A minibinder against archease from Thermodesulfovibrio thiophilus

A phenylalanine presents its ring from a helix of the target, archease from Thermodesulfovibrio thiophilus. Acidic side chains share that helix, and nearby strands and loops add a lysine and a tyrosine. The binder facing this site is a helical minibinder of 79 residues. All structures and changes in binding described here are computer predictions, with no bench measurement behind them.

Target sequence: MSYQVIDVLGDVGLRAEGRSCEECFINAGLGLYSLITDLNLIEQKETKEFELSTETLEDLLVSFLNELIFIFDTSGFIGNSIEVDIENNIIKVKIHGEVFDPKKHERRLLVKAATYHNLVVKQKNNHWIAEIIFDI

Starting binder: QEVTQEELVNFVEELSEYYSEKFESTFSMIQNYLEYYKEKGKLSKSQVRQLIRYAAKLFKPYLSEEQLKEFIERFESLL

Predicted complex (target, then binder):
């Protein structure tokens, strides 16, 4: 598993890993979506794209995950495949999925926001690690 | 005089409390940026951009078009 759910003082979070920064961010995004619904039931009917720029990788991760939450909250769109390109603190994202359908898809957690609490984004021996806690 | 991040934070905090729908993700994102400011004393430009963006979304049903434009224009200088 390239991500795992963590529990910190009753909060729900994720630890994501990757061989690159992009892979780590992809796994964080998929981990977030898995908290919301069963990704095996998602069909790749549409693609959503966005681009963000920040000053740090920590801000970039929070902004990235908040944008995924925002897209779901405003349009119901959720994916089971994510493409990420990161260069010079600019992230370009493609999400493959569909609009959530309560008749087809399981509602799991309500994820309201990504937080800066105990936020980690680091590289260790050609291995990337991200840890983030969500408001639910 | 130039607007400050503290003015933005105070304005958003006061107004968002009036519209406190705790289950809305936009409200929670706003609260997290406000909490970050209280802890660190400063927001990055990207954090300011996102705070303004989410605040504008939250306020849209409750402010006139003119009031919303004034909010955005007042604080854009922080970017």
């Amino acid at each position: 598993m390239s991500y795992q759910v963590i529990d910190v003082l009753g909060d729900v979070g994720l630890r994501a890993e990757g061989r690159s920064c992009e892979e780590c961010f992809i796994n964080a995004g998929l981990g977030l979506y898995s908290l919301i619904t069963d990704l095996n039931l998602i069909e790749q009917k549409e693609t959503k794209e966005f681009e963000l720029s920040t000053e740090t990788l920590e801000d970039l991760l929070v902004s990235f995950l908040n944008e995924l939450i925002f897209i779901f909250d405003t349009s119901g769109f959720i994916g089971n495949s994510i493409e990420v390109d990161i260069e010079n603190n600019i992230i370009k994202v493609k999400i493959h999925g569909e609009v959530f359908d309560p008749k087809k898809h399981e509602r799991r957690l309500l994820v309201k926001a990504a937080t800066y609490h105990n936020l980690v984004v680091k590289q260790k021996n050609n291995h990337w690690i991200a840890e983030i806690i969500f408001d639910i | 005089q130039e607007v400050t991040q503290e003015e933005l934070v105070n304005f958003v905090e006061e107004l968002s409390e009036y519209y406190s729908e705790k289950f809305e993700s936009t409200f929670s994102m706003i609260q997290n940026y406000l909490e970050y400011y209280k802890e660190k004393g400063k927001l990055s430009k990207s954090q300011v951009r996102q705070l303004i963006r989410y605040a504008a979304k939250l306020f849209k049903p409750y402010l006139s078009e003119e009031q919303l434009k004034e909010f955005i224009e007042r604080f854009e200088s922080l970017l």

In the starting model, the binder's second helix places Met29 against the target's Asn66, Ile69, Phe70 and Ala113, with Ser25 beside the target's Asp73 and Lys112. From its third helix, Tyr54 and Lys57 also lean on Phe70, while Arg53 pairs with the target's Glu67. The binder's Ser44, Ser46 and Gln47 meet the target around Glu55, Asp59 and Tyr116. Each mutant is made from the running best and compared with it, beginning with this design.

S28L, in the binder's second helix, performs about level with the starting design in silico. Ser28 rests against the target's Lys112, and leucine keeps that contact while also reaching Asp135. Elsewhere, the binder gains hydrogen bonds to Lys112 but loses others' contacts with Asp73, Thr115 and Asp59. The gains and losses may simply cancel, and Ser28 stays.

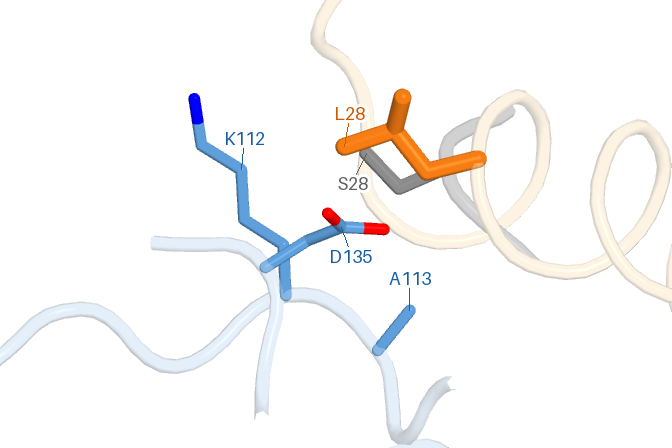
S28L beside the target's Lys112, Ala113 and Asp135, with the old side chain in gray, the new one in orange and target residues in blue. Only one of the repeated predictions is pictured each time, with dashes for its possible hydrogen bonds; the text counts only contacts that most of the models share.

M29L underperforms by a wide margin in silico. The methionine, in the second helix, fits among the target's Asn66, Ile69, Phe70 and Ala113, whereas the leucine mutant yields no reliable model of the complex. Both side chains are hydrophobic, so shape is the likelier problem: leucine's forked tip may sit badly where a flexible, unbranched chain fits.

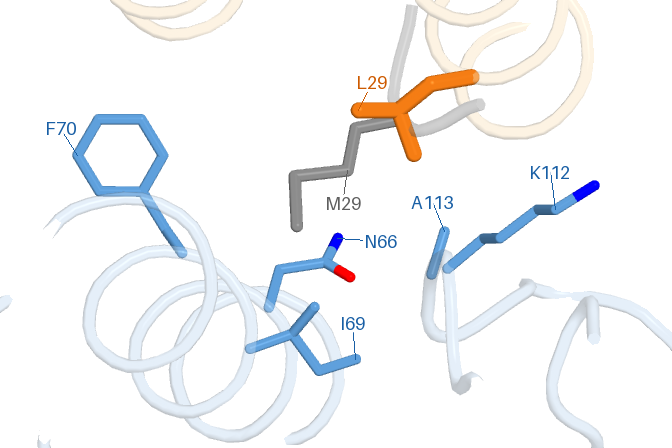
M29L laid onto the earlier pose, among the target's Asn66, Ile69, Phe70, Lys112 and Ala113.

With S46G, in the third helix, the binder plainly underperforms in silico. Ser46 touches the target's Thr54 and hydrogen-bonds to Glu55 through both side chain and backbone. Glycine retains only the backbone bond. New bonds from the binder's Lys45 to Glu55 and Tyr54 to Glu67 apparently do not make up for the missing side chain, and glycine may also loosen the helix.

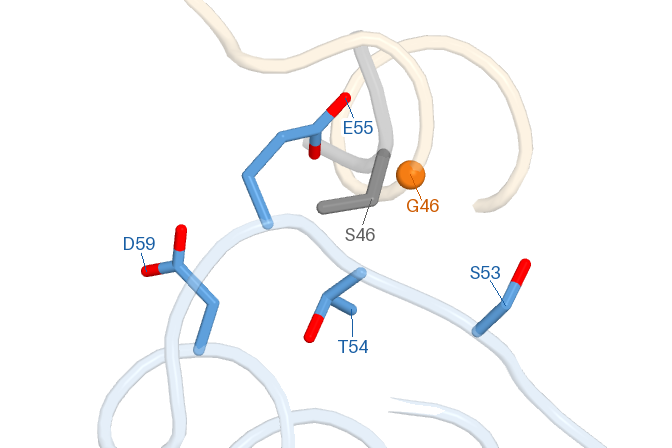
S46G near the target's Ser53, Thr54, Glu55 and Asp59.

S44I, in the loop before the binder's third helix, heavily underperforms in silico. Ser44 hydrogen-bonds to the target's Glu55 and Asp59; with isoleucine, the binder cannot be placed with confidence. Isoleucine gives up the hydroxyl and branches right beside the backbone, which may be awkward in this loop. The mutant cannot separate those effects.

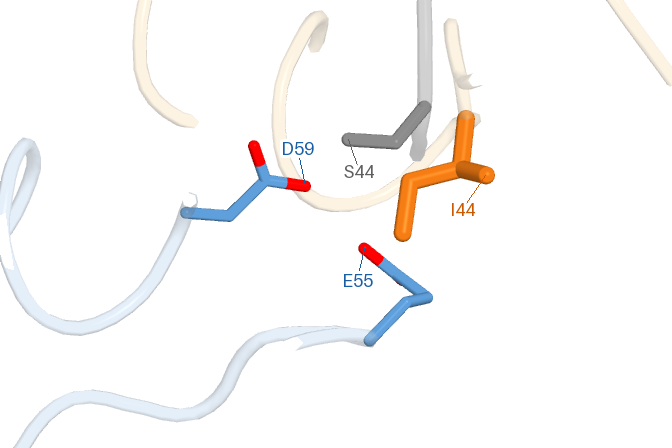
S44I laid onto the earlier pose, next to the target's Glu55 and Asp59.

The Q47H mutant also underperforms badly in silico. From the third helix, Gln47 lies against the target's Asp59 and Tyr116 and hydrogen-bonds to both. Histidine leaves the binding mode uncertain. Although it can form hydrogen bonds, its rigid ring probably cannot put them where glutamine's flexible arm does.

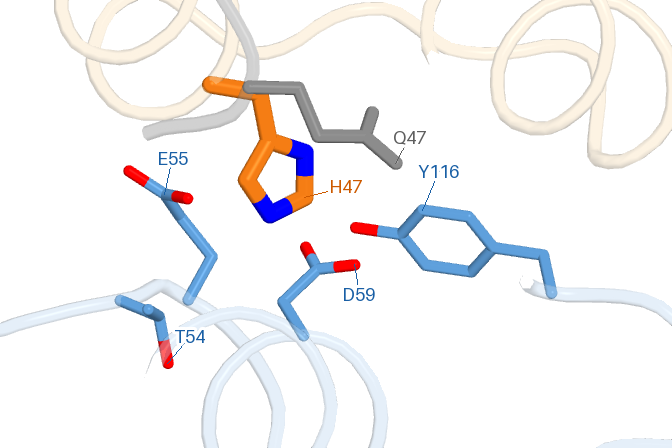
Q47H laid onto the earlier pose, with the target's Thr54, Glu55, Asp59 and Tyr116.

S25R falls far behind, underperforming the starting design in silico. Ser25, early in the second helix, nestles against the target's Asp73 and Lys112 and hydrogen-bonds to the aspartate. Arginine might seem a natural partner for that acid, but no convincing complex emerges. It is probably too large for the space, and would also bring positive charge close to Lys112.

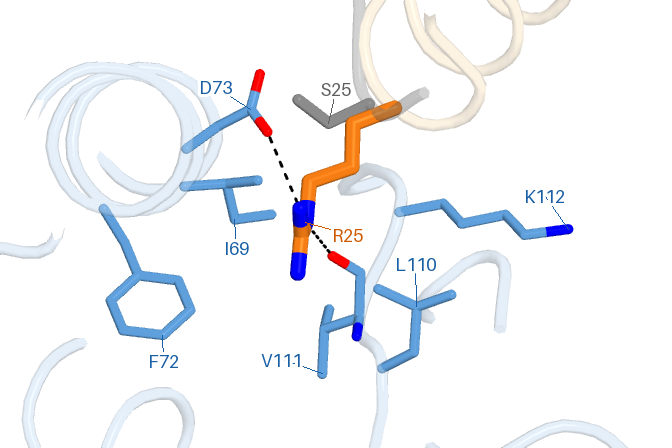
S25R among the target's Ile69, Phe72, Asp73, Leu110, Val111 and Lys112.

For S44K, the outcome is severe underperformance in silico. The binder's loop loses the serine that bonds to the target's Glu55 and Asp59, and the model no longer settles on a trustworthy arrangement. A lysine beside these acids looks attractive on paper, but opposite charge evidently is not enough here.

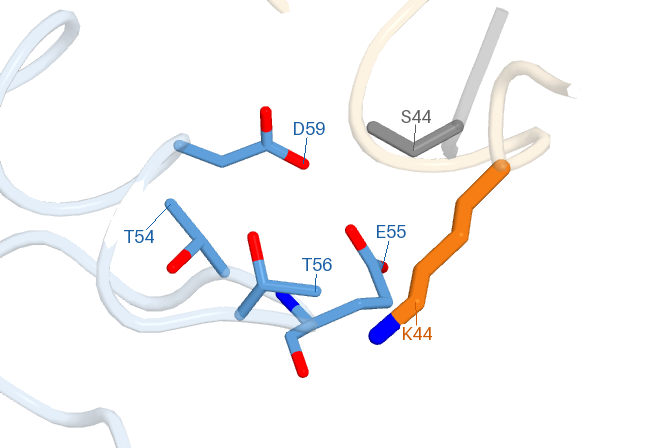
S44K laid onto the earlier pose, near the target's Thr54, Glu55, Thr56 and Asp59.

S25T underperforms sharply in silico. Threonine keeps the hydroxyl that Ser25 offers the target's Asp73 and adds only a methyl group, yet its placement on the target is unreliable. Together with the arginine result, this suggests very little spare room against Asp73 and Lys112.

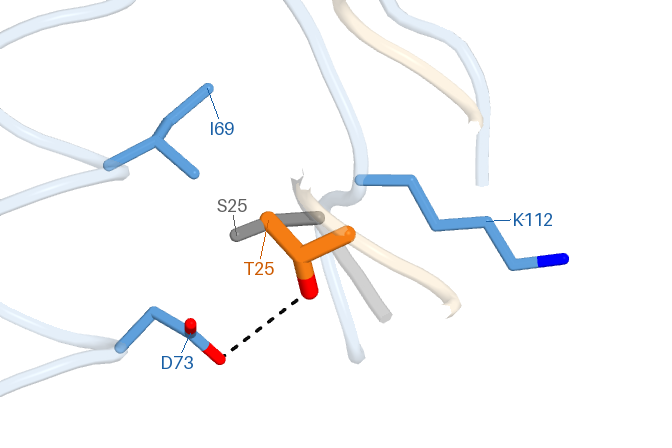
S25T beside the target's Ile69, Asp73 and Lys112.

R53S, in the binder's third helix, greatly underperforms in silico. Arg53 forms a salt bridge with the target's Glu67, on the same helix as Phe70. Serine has neither the charge nor the reach to replace it, which may explain why the mutant has no dependable bound structure.

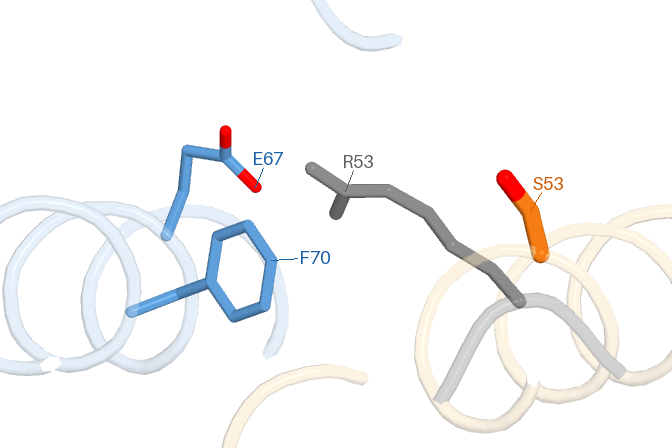
R53S laid onto the earlier pose, facing the target's Glu67 and Phe70.

R53W likewise underperforms in silico, and by a lot. Tryptophan supplies bulk and a ring that could in principle meet the target's Phe70, but it gives up the salt bridge to Glu67, and no credible complex results. Since a small and a large neutral residue both fare poorly, the binder probably needs the positive charge here.

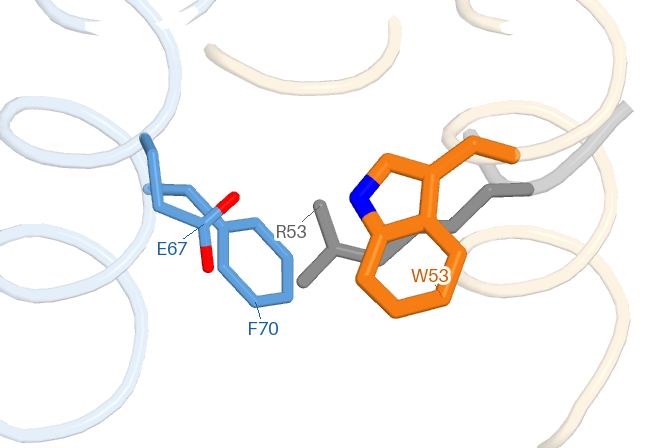
R53W with the target's Glu67 and Phe70.

Q47D leaves the binder far short of the starting design, underperforming in silico. Its position on the target becomes uncertain, so no new contacts can be described. Aspartate is shorter than the glutamine that bonds to the target's Asp59 and Tyr116, and its negative charge would probably repel Asp59.

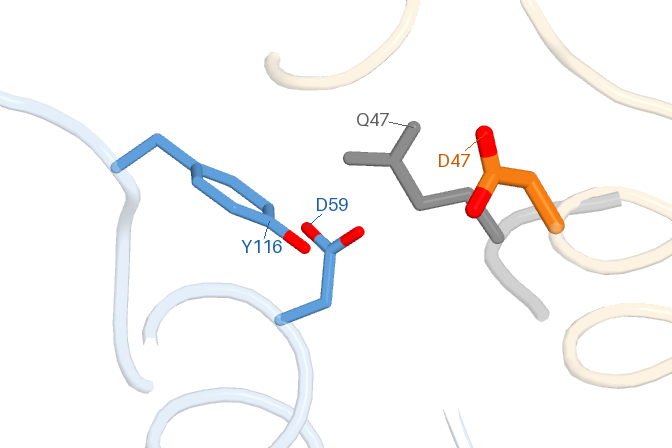
Q47D beside the target's Asp59 and Tyr116.

F23Y, in the loop leading into the binder's second helix, outperforms the starting design by a wide margin in silico. Phe23 only grazes the target's Lys112, while Tyr23 lies against Asp73 and Thr74. Its neighbors engage too: the binder's Ser25 adds hydrogen bonds to the target's Asp73 and the backbone of Val111, and Thr26 meets Phe70. Farther along, the binder's Asn32 loses the target's Ala114 and Thr115, and Tyr33 comes away from Tyr116.

No hydrogen bond to the target is seen for the new hydroxyl. The gain may instead come from the more polar ring settling on a polar patch and seating this end of the helix better. F23Y is carried forward as the running best.

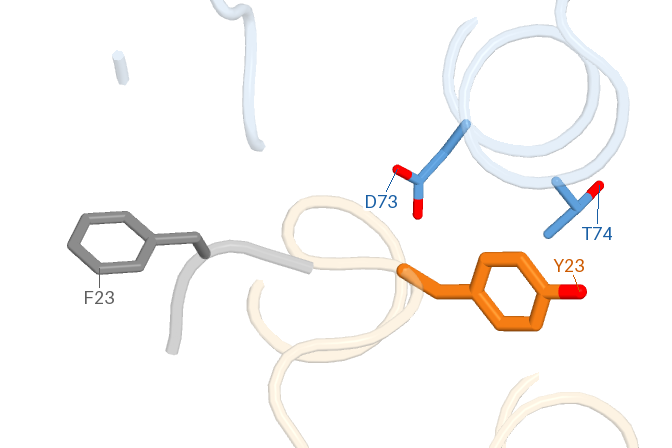
F23Y against the target's Asp73 and Thr74, with the old binder laid onto the new pose.

K57H substantially underperforms the new running best in silico. Lys57, in the third helix, lies across the target's Phe70 and Thr74, and the histidine mutant cannot be confidently positioned. Lysine's long hydrocarbon stem can cover an aromatic ring while leaving its charge in water, something the shorter, stiffer histidine may be unable to imitate.

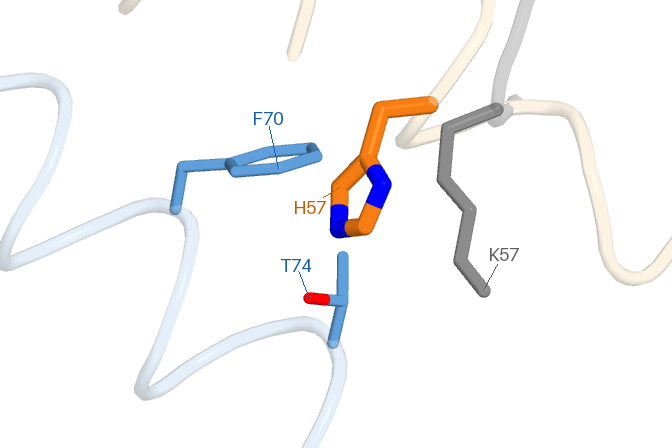
K57H laid onto the earlier pose, near the target's Phe70 and Thr74.

S44L plainly outperforms the running best in silico. In the F23Y design, the binder's Ser44 hydrogen-bonds to the target's Asp59. Leucine trades that bond for close contact with Asp59 and Tyr116, while the binder's Tyr54 loses a bond to the backbone of the target's Glu67. Covering the tyrosine ring seems worth more than the serine's bond. Leucine branches farther from the backbone than isoleucine, which could explain their different outcomes, although isoleucine was tried without Tyr23. The running best now carries F23Y and S44L.

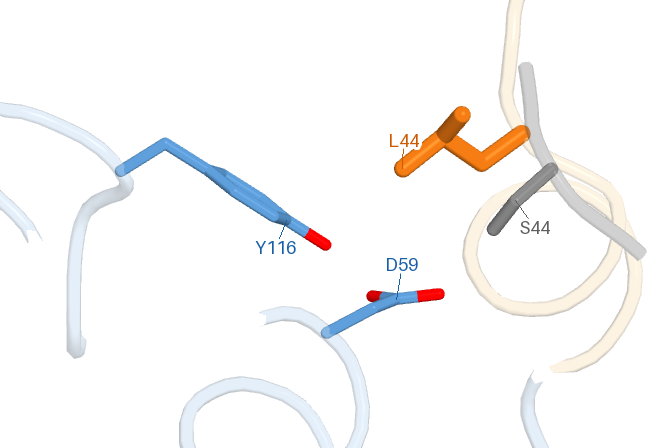
S44L next to the target's Asp59 and Tyr116.

K38E, in the binder's second helix, underperforms steeply in silico. Neither lysine nor glutamate makes a lasting contact with the target. Even so, the binder's Tyr23 leaves the target's Asp73 and Thr74, and Glu24 loses its salt bridge to Lys112. Local contacts do not explain this. Reversing the charge may disturb the binder's own structure or disfavor its approach to an acidic site.

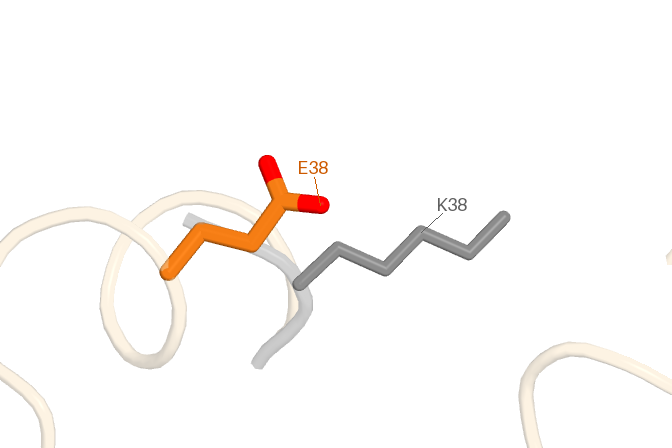
K38E on the binder, with no target residue close enough to be drawn.

M29I roughly matches the running best in silico. Isoleucine keeps methionine's contacts with the target's Asn66, Ile69 and Ala113 but not Phe70. The binder's Glu24 also slips off the target's Leu110, and Leu44 and Gln47 off Tyr116, without an evident cost. The pocket therefore seems able to accept another hydrophobic shape. Leucine's poor showing came in the starting design, so background may matter as well as branching. Met29 is retained.

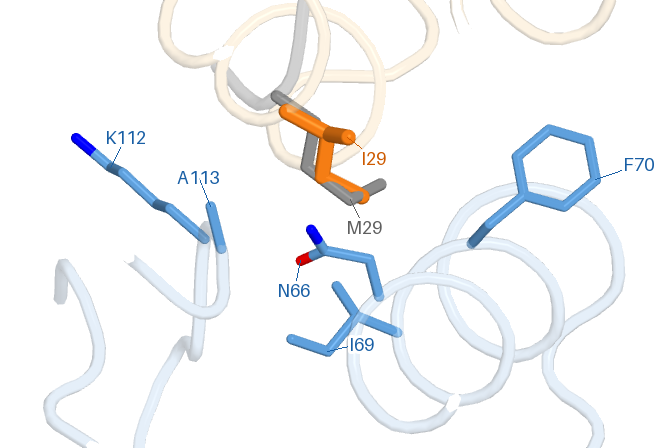
M29I among the target's Asn66, Ile69, Phe70, Lys112 and Ala113.

S25A makes no appreciable difference in silico. Alanine still fits against the target's Asp73 and Lys112 and keeps the backbone hydrogen bond to Asp73, giving up only serine's bond to the backbone of Val111. With Tyr23 present, the hydroxyl appears dispensable. Set beside threonine and arginine, this points to small size as the main requirement. The running best keeps Ser25.

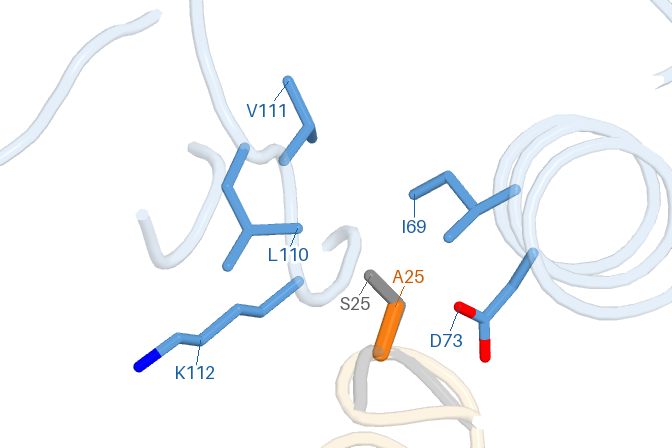
S25A with the target's Ile69, Asp73, Leu110, Val111 and Lys112.

L44K dramatically underperforms the running best in silico. Lysine forms a salt bridge with the target's Asp59, but leucine's contact with Tyr116 disappears and the binder shifts on the target. At the other end of the interface, the binder's Tyr23 loses Asp73 and Thr74, and Glu24 loses Leu110. The salt bridge may be satisfied only at the expense of the wider fit. Lysine has now fared poorly here in both backgrounds.

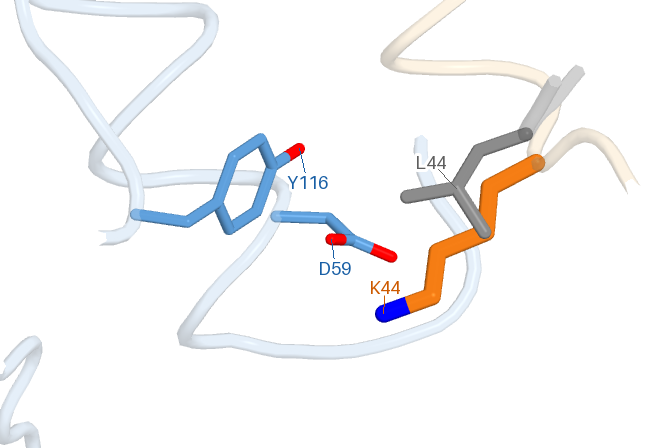
L44K beside the target's Asp59 and Tyr116.

Q47M underperforms by a large margin in silico. In the running best, the binder's Gln47 simply rests on the target's Tyr116, so a hydrophobic chain of similar length looks plausible. Yet methionine gives no well-defined complex. The packing contact alone does not explain this, though the histidine, aspartate and methionine results all fit a need for glutamine's combination of reach and a neutral, polar tip.

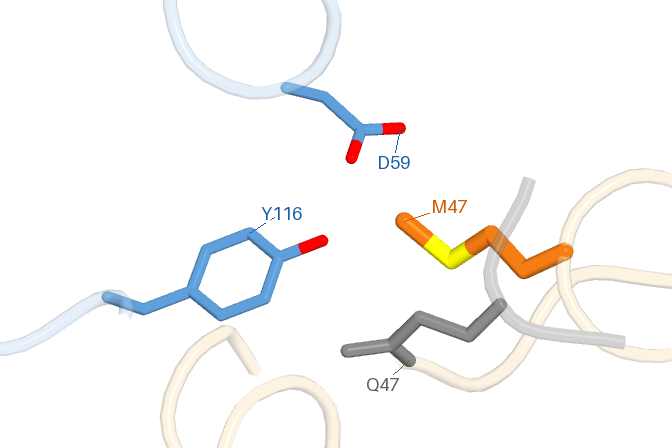
Q47M laid onto the earlier pose, near the target's Asp59 and Tyr116.

The best design overall carries F23Y and S44L. It far outperforms the starting design in silico, and its interface is predicted with confidence.

Final binder: QEVTQEELVNFVEELSEYYSEKYESTFSMIQNYLEYYKEKGKLLKSQVRQLIRYAAKLFKPYLSEEQLKEFIERFESLL

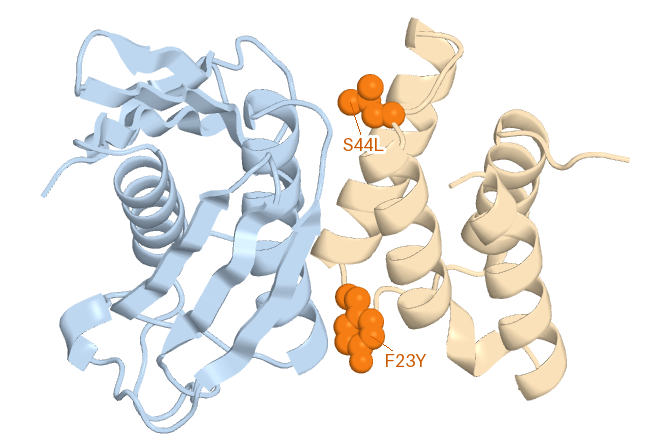
The final complex, with the target in pale blue, the binder in pale orange and the side chains changed by F23Y and S44L as orange spheres.

The predictions favor a binder that surrounds the target's Phe70 and is supported on either side. At the center, binder position 29 suits methionine, with isoleucine tolerated in the improved design. Thr26, Tyr54 and Lys57 also cover Phe70, though of these only the lysine was tested, and it is preferred to histidine. Arg53 should keep its salt bridge to the target's Glu67.

On one side, the models favor tyrosine at binder position 23 against the target's Asp73 and Thr74, and a small serine or alanine at 25, beside Asp73 and Lys112. On the other, they favor leucine at 44 and glutamine at 47 against the target's Tyr116, with serine rather than glycine at 46. Binder position 28 accepts serine or leucine.

The changes predicted to weaken binding include extra bulk at 25, leucine at 29, isoleucine at 44, the neutral replacements tried at 53, every tested substitute for Gln47, and glutamate at 38 despite its lack of target contact. The site's acids do not make every positive residue welcome: arginine at 25 and lysine at 44 are both disfavored, and fit appears to matter more there than charge.